A phenylalanine ends the chain of the target, a bacterial DUF503 domain-containing protein, and sits in a binding site made mostly of strands. The minibinder meets this site chiefly with its third and fourth helices.

Target sequence: MVIGALLVDIHLPESCSLKAKRQHLRRLKDRLRNKLNVSIAEVGNNQLWQRTTVGICMIANEKRFVNQVLSKAVKQISEENGIVILDYSMEFF

Starting binder: EPIVAEIRALLAKEADDGTLSEKEFDKIIDLHKQWAENEGNGKLAAFIEGLREAIRRIARRNARLGILVLEALLDFAEQEVANQ

Structure prediction before any mutation:
């Protein structure tokens, strides 16, 4: 049994309001939940128009599977139009 | 499932505040463990206890991430109980 925890620091350069950021992030979070069966929430920089920190986690039997799912999450975020990953960190427990 | 409802209420309240003390994390972990024990799953209860220090470390880095981990743990635990 392994916990995987992923933090992704994100810049949204085209976001023009807090509402626009939150609508974009809601669509992204819903997509990731549906495709990857992960838990996801904003965990930092919540009041900034063009920044957010997103937390993603899952618990499963095998570290390899958790690593694969979280790596897919990073890839999908990196491919999202209007989003730039500034940094991310991934830990297993 | 009154214990499960209590866990979810505590997590929802603490997420709104944006902070969670180590004592509050310990209480929520204890409730997860108590529920697993009440469902007759001692292996799951032992697993939850084994995660305590990792969850504390995560929460010290980012309390909201710690809350997310506890929510994920509850979802996982419910699935394990349903499959036993």
């Amino acid at each position: 049994m392994v916990i995987g925890a992923l933090l992704v620091d994100i810049h949204l350069p085209e976001s023009c309001s807090l509402k626009a950021k939150r609508q974009h992030l809601r669509r992204l979070k819903d997509r990731l939940r549906n495709k990857l069966n992960v838990s996801i929430a904003e965990v930092g920089n919540n009041q900034l128009w063009q920044r957010t920190t997103v937390g993603i986690c899952m618990i499963a039997n095998e570290k390899r599977f958790v690593n694969q799912v979280l790596s897919k999450a990073v890839k999908q975020i990196s491919e999202e139009n209007g989003i730039v990953i500034l940094d991310y960190s991934m830990e297993f427990f | 499932e009154p214990i499960v409802a209590e866990i979810r209420a505590l997590l929802a309240k603490e997420a709104d505040d944006g902070t969670l003390s180590e004592k509050e994390f310990d209480k929520i972990i204890d409730l997860h463990k108590q529920w697993a024990e009440n469902e007759g799953n001692g292996k799951l209860a032992a697993f939850i206890e084994g995660l305590r220090e990792a969850i504390r470390r995560i929460a010290r880095r980012n309390a909201r991430l710690g809350i997310l981990v506890l929510e994920a743990l509850l979802d996982f635990a419910e699935q394990e109980v349903a499959n036993q």

Every structure and outcome here is computed, with binding judged from models of the complex and not from measurements. Each variant is compared with the baseline, the best design up to that point.

What happens with Phe47Val/Arg64Lys/Leu68Lys?

Predicted affinity falls sharply. At the start, binder Phe47 rests on target Met1 and Ile59, Arg64 on target Val43, and Leu68 on the target strands around Ala41 and Cys57. The variant cannot be placed reliably. Burying a charge at position 68 is a plausible cost, but the swaps' effects cannot be separated.

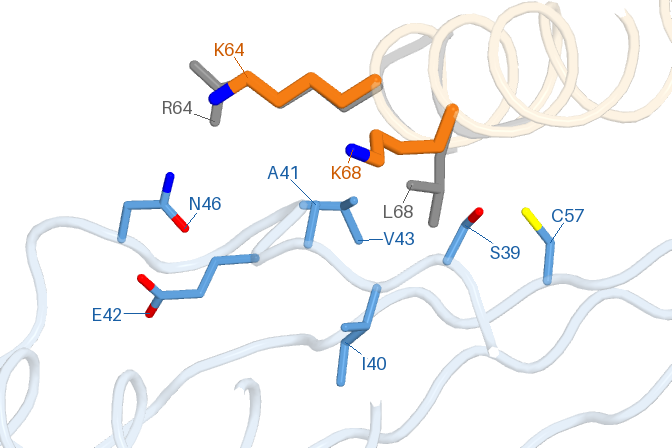
Leu68Lys and Arg64Lys near target Ala41, Val43 and Cys57, with old side chains gray, new ones orange and target residues blue. In every panel, a dashed line is a polar contact in that particular model; the text goes by what most predictions agree on, which may be fewer bonds.

How does Leu51Met, in the third helix, fare?

Predicted affinity rises, and the swap enters the baseline. Leucine touches target Ile3, while methionine also reaches target Phe93. Its longer, flexible chain probably helps it span these two nonpolar residues.

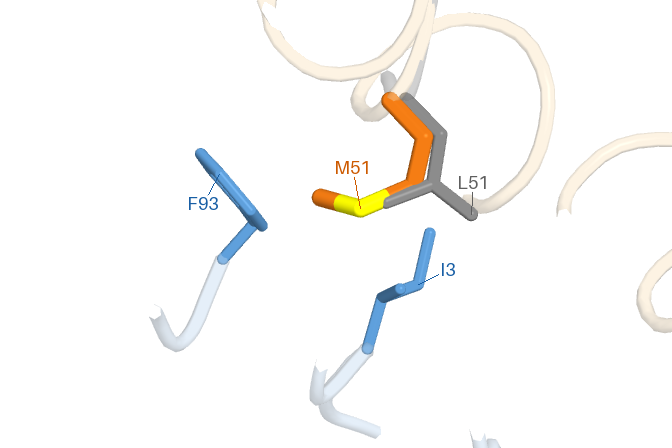
Leu51Met beside target Ile3 and Phe93.

What does Leu68Val do in the fourth helix?

It is superior by the score and is kept. Valine retains target Ser39, Ala41 and Cys57 but gives up Ile40, Gly55 and Ile56. Binder Ala72 now meets target Cys57 and Ile59 and hydrogen-bonds through its backbone to target Ser39, although binder Met51 loses target Phe93. The smaller side chain may let the helix settle closer.

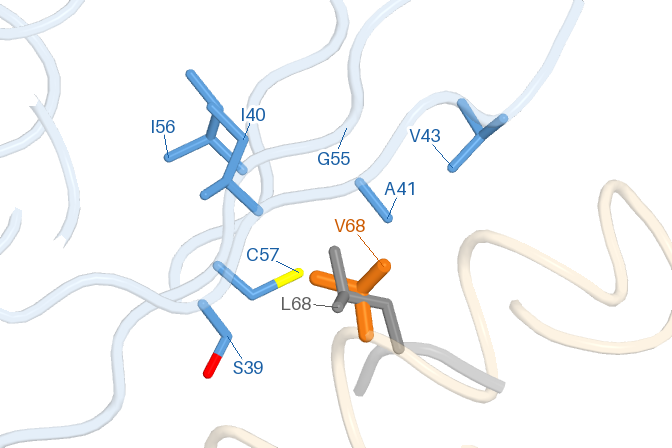
Leu68Val against target Ser39, Ala41 and Cys57.

And Phe76Ile, farther along that helix?

Predicted affinity decreases steeply. The ring covers target Met1, Ile59 and Ala60, whereas isoleucine reaches only Ile59, and binder Ala72 leaves target Cys57. A short, branched side chain seems unable to cover this patch.

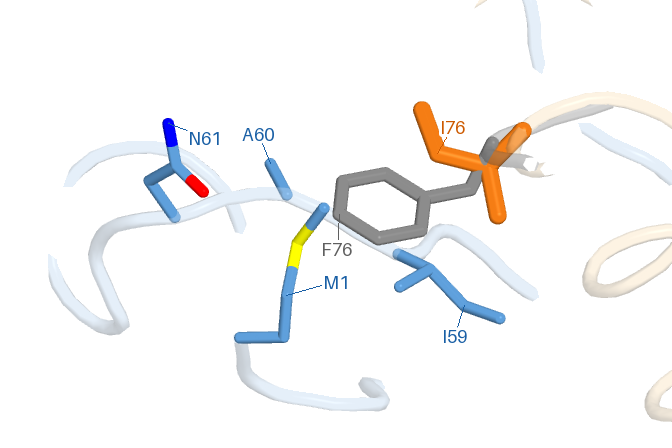
Phe76Ile near target Met1, Ile59 and Ala60.

What comes of Leu65Arg, early in the fourth helix?

It is far inferior by the score. Leucine lies against target Leu7, and with arginine the model finds no dependable binding position. A long, charged side chain probably suits this nonpolar contact poorly.

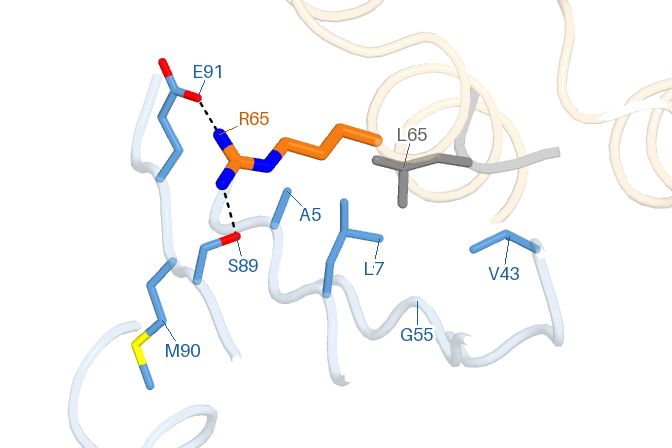
Leu65Arg near target Ala5, Leu7 and Glu91.

How does Phe76Leu compare with the baseline?

Predicted affinity falls a long way. Leucine keeps target Met1 and Ile59 but misses Ala60, and binder Ala72 again loses target Cys57. Together with the isoleucine result, this suggests that the position needs a ring's breadth as well as hydrophobicity.

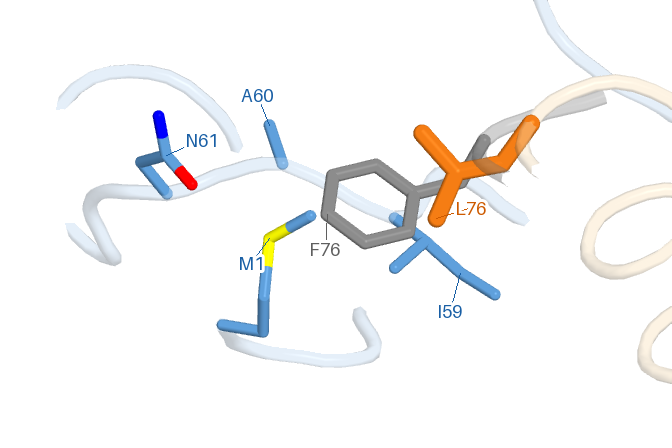
Phe76Leu alongside target Met1, Ile59 and Ala60.

What about Ile58Trp in the third helix?

There is a large decrease in predicted affinity. Isoleucine contacts target Phe93, and tryptophan adds target Ile3, Ala5 and a hydrogen bond to Glu91. In the binder's fourth helix, however, Val68 loses target Cys57, Val69 loses target Ile3, and Ala72 loses its bond to target Ser39. Bulk on one helix may unseat its neighbor.

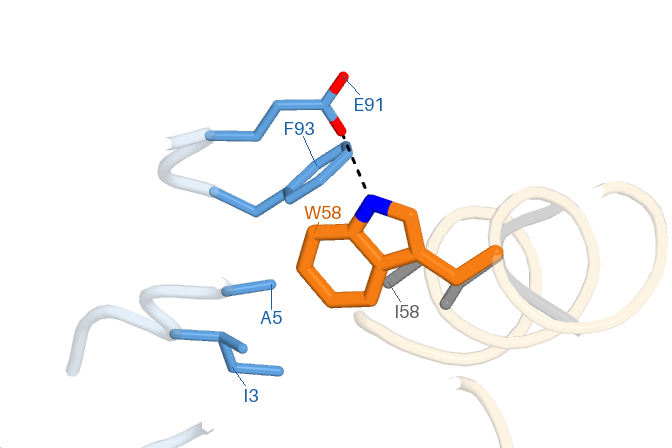
Ile58Trp among target Ile3, Ala5, Glu91 and Phe93.

What follows from Val68Tyr?

Predicted affinity falls heavily. Valine's fit against target Ser39, Ala41 and Cys57 gives way to a complex too uncertain to interpret. Since valine also outranks leucine, tyrosine is probably too large for the space.

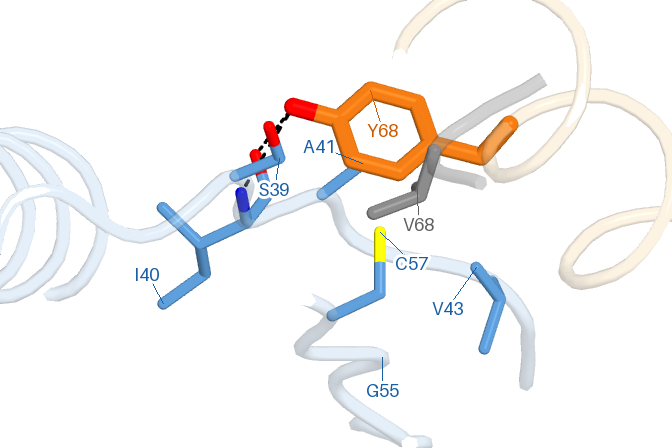
Val68Tyr facing target Ser39, Ala41 and Cys57.

How does the combination Val68His/Glu71Ser/Phe76Val perform?

By the score, it is greatly inferior. Histidine keeps valine's partners and hydrogen-bonds to the target backbone at Ser39 and Ile40. Binder Ser71 drops a faint contact with target Ser39, and Val76 holds only target Ile59. Binder Ala72 loses its hydrogen bond and its packing. The new bonds apparently cannot repay these losses, though no single swap can be blamed.

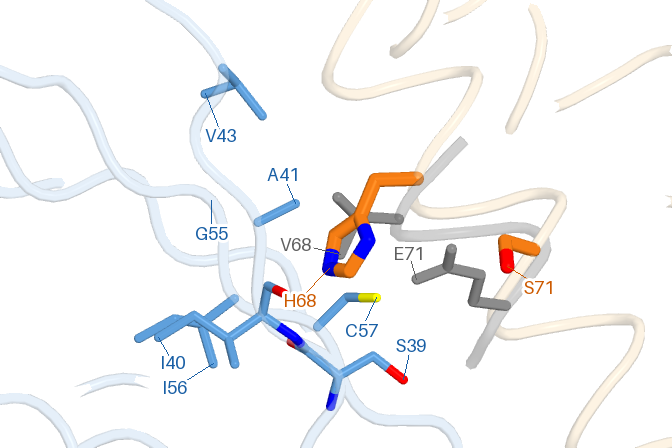
Val68His and Glu71Ser near target Ser39, Ile40 and Cys57.

What is the effect of Arg64Ile, near the start of the fourth helix?

Predicted affinity decreases greatly. Both arginine and isoleucine lean on target Val43, so the contacts do not explain the difference.

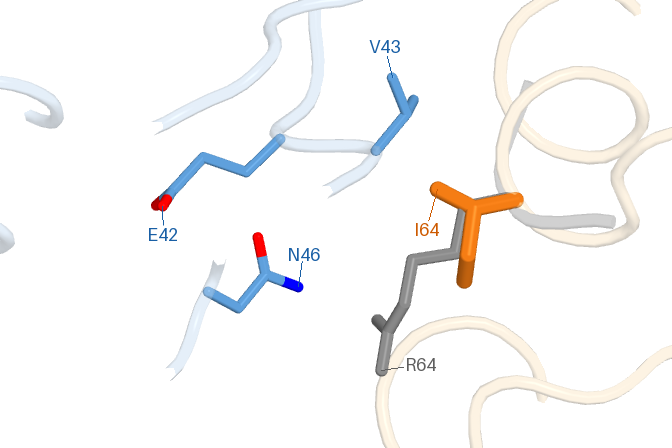
Arg64Ile beside target Glu42, Val43 and Asn46.

Where does Ala54Asp/Arg64Leu/Leu73Met land?

Predicted affinity is about unchanged, and the baseline stays. The swapped positions keep their target partners, Phe93, Val43 and Ile59 respectively. The binder's third helix gains contacts with target Ile3 and Phe93, while binder Val68 loses target Cys57. These effects may cancel, so none of the swaps is shown to be neutral alone.

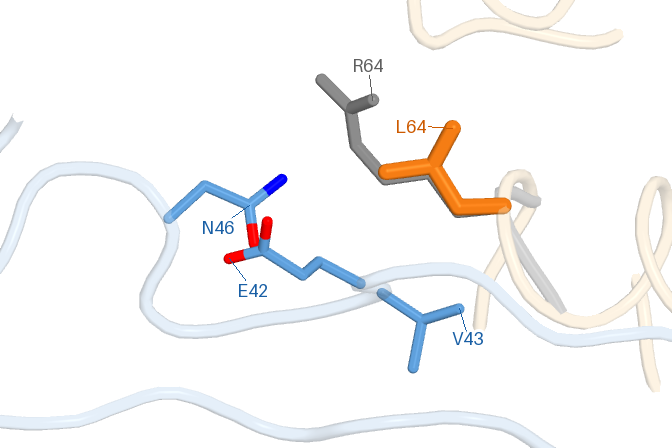
Arg64Leu near target Glu42, Val43 and Asn46.

And Arg64Trp by itself?

It is inferior by the score. Tryptophan keeps arginine's contact with target Val43 and extends to target Gly44 and Asn46. Wider coverage brings no benefit, and the contacts leave the reason open.

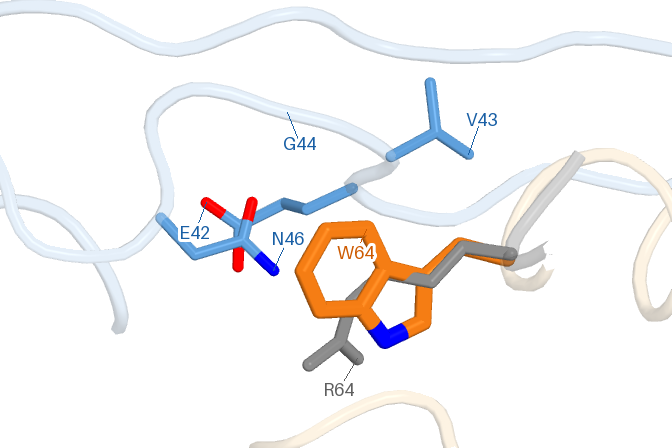
Arg64Trp next to target Val43, Gly44 and Asn46.

What results from Lys43Val/Glu71Asn/Ala72Ile?

Predicted affinity falls far below the baseline. Binder position 43 lets go of target Met1, and position 71 no longer grazes target Ser39. Binder Ile72 contacts target Ser39, Cys57, Met58 and Ile59 but lacks alanine's backbone hydrogen bond. Binder Leu73 also loses target Ile59, and Phe76 loses target Ala60. Isoleucine may prop the helix away, but it is not tested alone.

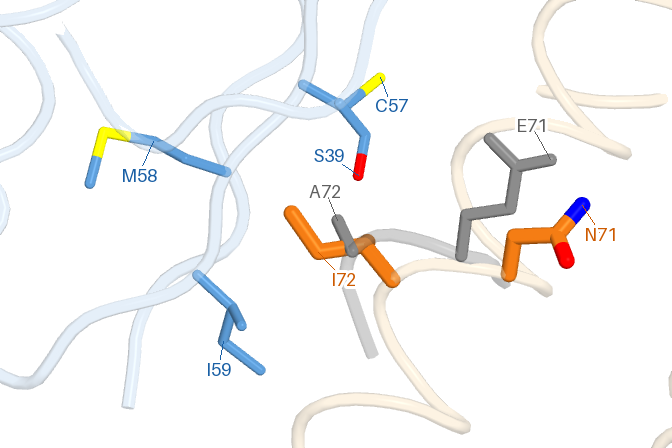
Ala72Ile and Glu71Asn near target Ser39, Cys57 and Ile59.

How does Leu73Phe, in the fourth helix, turn out?

Predicted affinity decreases. The ring keeps leucine's contact with target Ile59 and adds target Ile3, which binder Val69 loses. Although binder Met51 regains target Phe93, the larger residue may be displacing a neighbor more than filling a gap.

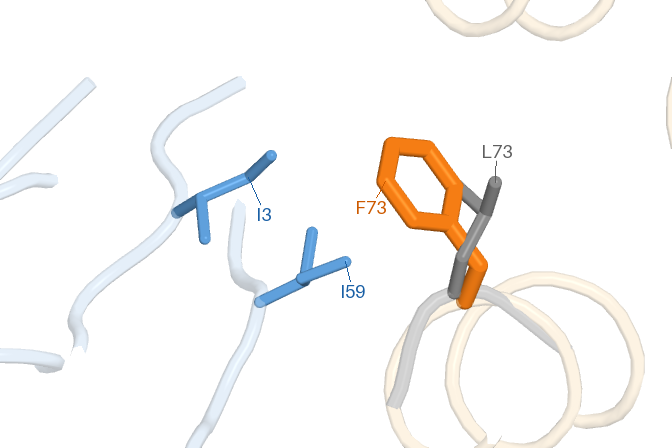
Leu73Phe with target Ile3 and Ile59.

What does Leu65Tyr bring?

The variant is much inferior by the score. Tyrosine spreads from target Leu7 to Ala5, Leu6 and Glu91 and hydrogen-bonds to target Ser89. Yet binder Ala72 loses its bond to target Ser39, suggesting that making room for the ring shifts the helix.

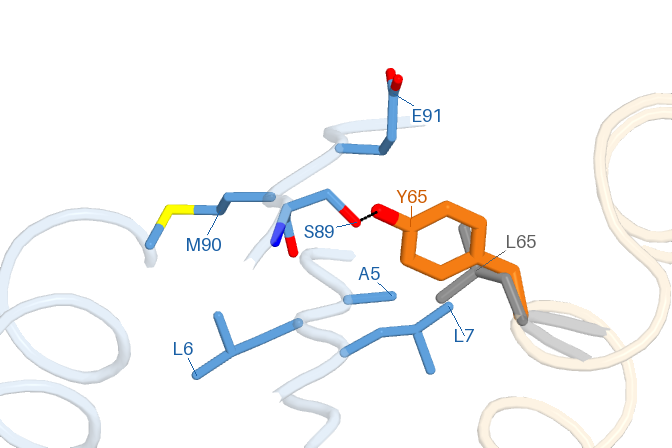
Leu65Tyr near target Leu7, Ser89 and Glu91, with the old binder laid onto the new pose.

What happens with Phe47Glu in the third helix?

Predicted affinity increases, and this becomes the baseline. Glutamate stays against target Met1 but gives up target Ile59. Elsewhere, binder Met51 gains packing with target Phe93, Asn62 with target Val43, and Phe76 with target Asn61. A slimmer, polar residue beside the target's amino terminus may let the rest of the interface fit better.

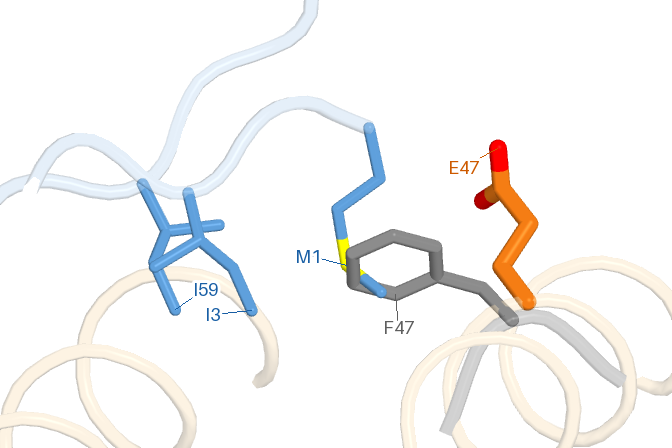
Phe47Glu near target Met1, Ile3 and Ile59.

How does Glu14Ser/Met51Lys/Asp75Ser fare?

Predicted affinity rises, and all three swaps are kept. Like methionine, binder Lys51 lies along target Met1, Ile3 and Phe93, but it also hydrogen-bonds to the backbones of Met1 and Phe93. Binder Glu47 gains a bond to the target's Met1 backbone too. Position 14, in the binder's first helix, has no lasting target contact before or after, and position 75 trades a light touch on target Ser39 for one on Asn37. Lysine's nonpolar stem and polar tip offer a plausible explanation, though its share is not isolated.

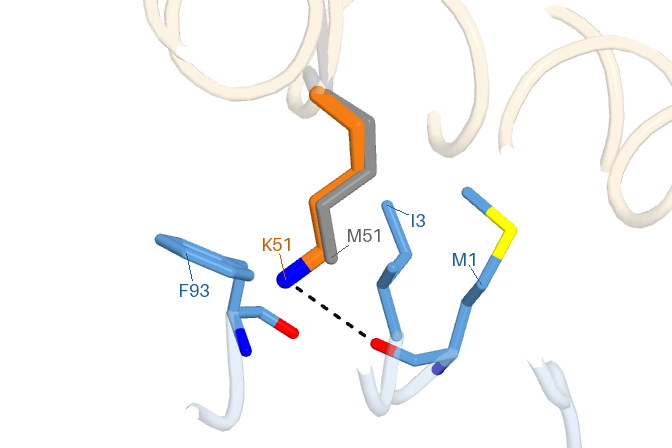
Met51Lys beside target Met1, Ile3 and Phe93.

Which design ranks highest overall?

It is the one carrying Glu14Ser/Phe47Glu/Leu51Lys/Leu68Val/Asp75Ser. Its predicted affinity is far above that of the start, and its interface is modelled with confidence.

Final binder: EPIVAEIRALLAKSADDGTLSEKEFDKIIDLHKQWAENEGNGKLAAEIEGKREAIRRIARRNARLGIVVLEALLSFAEQEVANQ

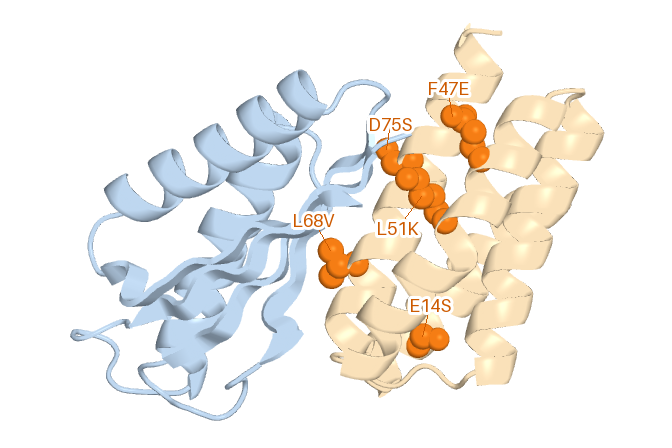
The final complex, with the target pale blue, the binder pale orange and side chains that differ from the start as orange spheres.

What does this target want from a binder?

The predictions favor a fourth helix lying close to the target's strands. Compact Val68 and Ala72 on the binder sit over target Ser39 and Cys57, with a backbone hydrogen bond from Ala72 to Ser39. On either side, the binder does best with Leu65 against target Leu7, Leu73 against target Ile59, and the broad ring of Phe76 across target Met1, Ile59, Ala60 and Asn61. Arginine is preferred at binder position 64, for reasons the contacts do not reveal.

On the third helix, the favored design uses long polar residues, Glu47 and Lys51, to bond with the backbone at the target's chain ends. Binder Ala54 and Ile58 meet target Phe93, and binder Arg61, never swapped here, forms a salt bridge with target Glu91.

The predictions disfavor large aromatics at binder positions 58, 64, 65, 68 and 73, arginine at 65, isoleucine at 64, and smaller aliphatic residues at 76. Extra contacts from one big side chain often come with losses elsewhere, so each swap is best judged across the whole interface.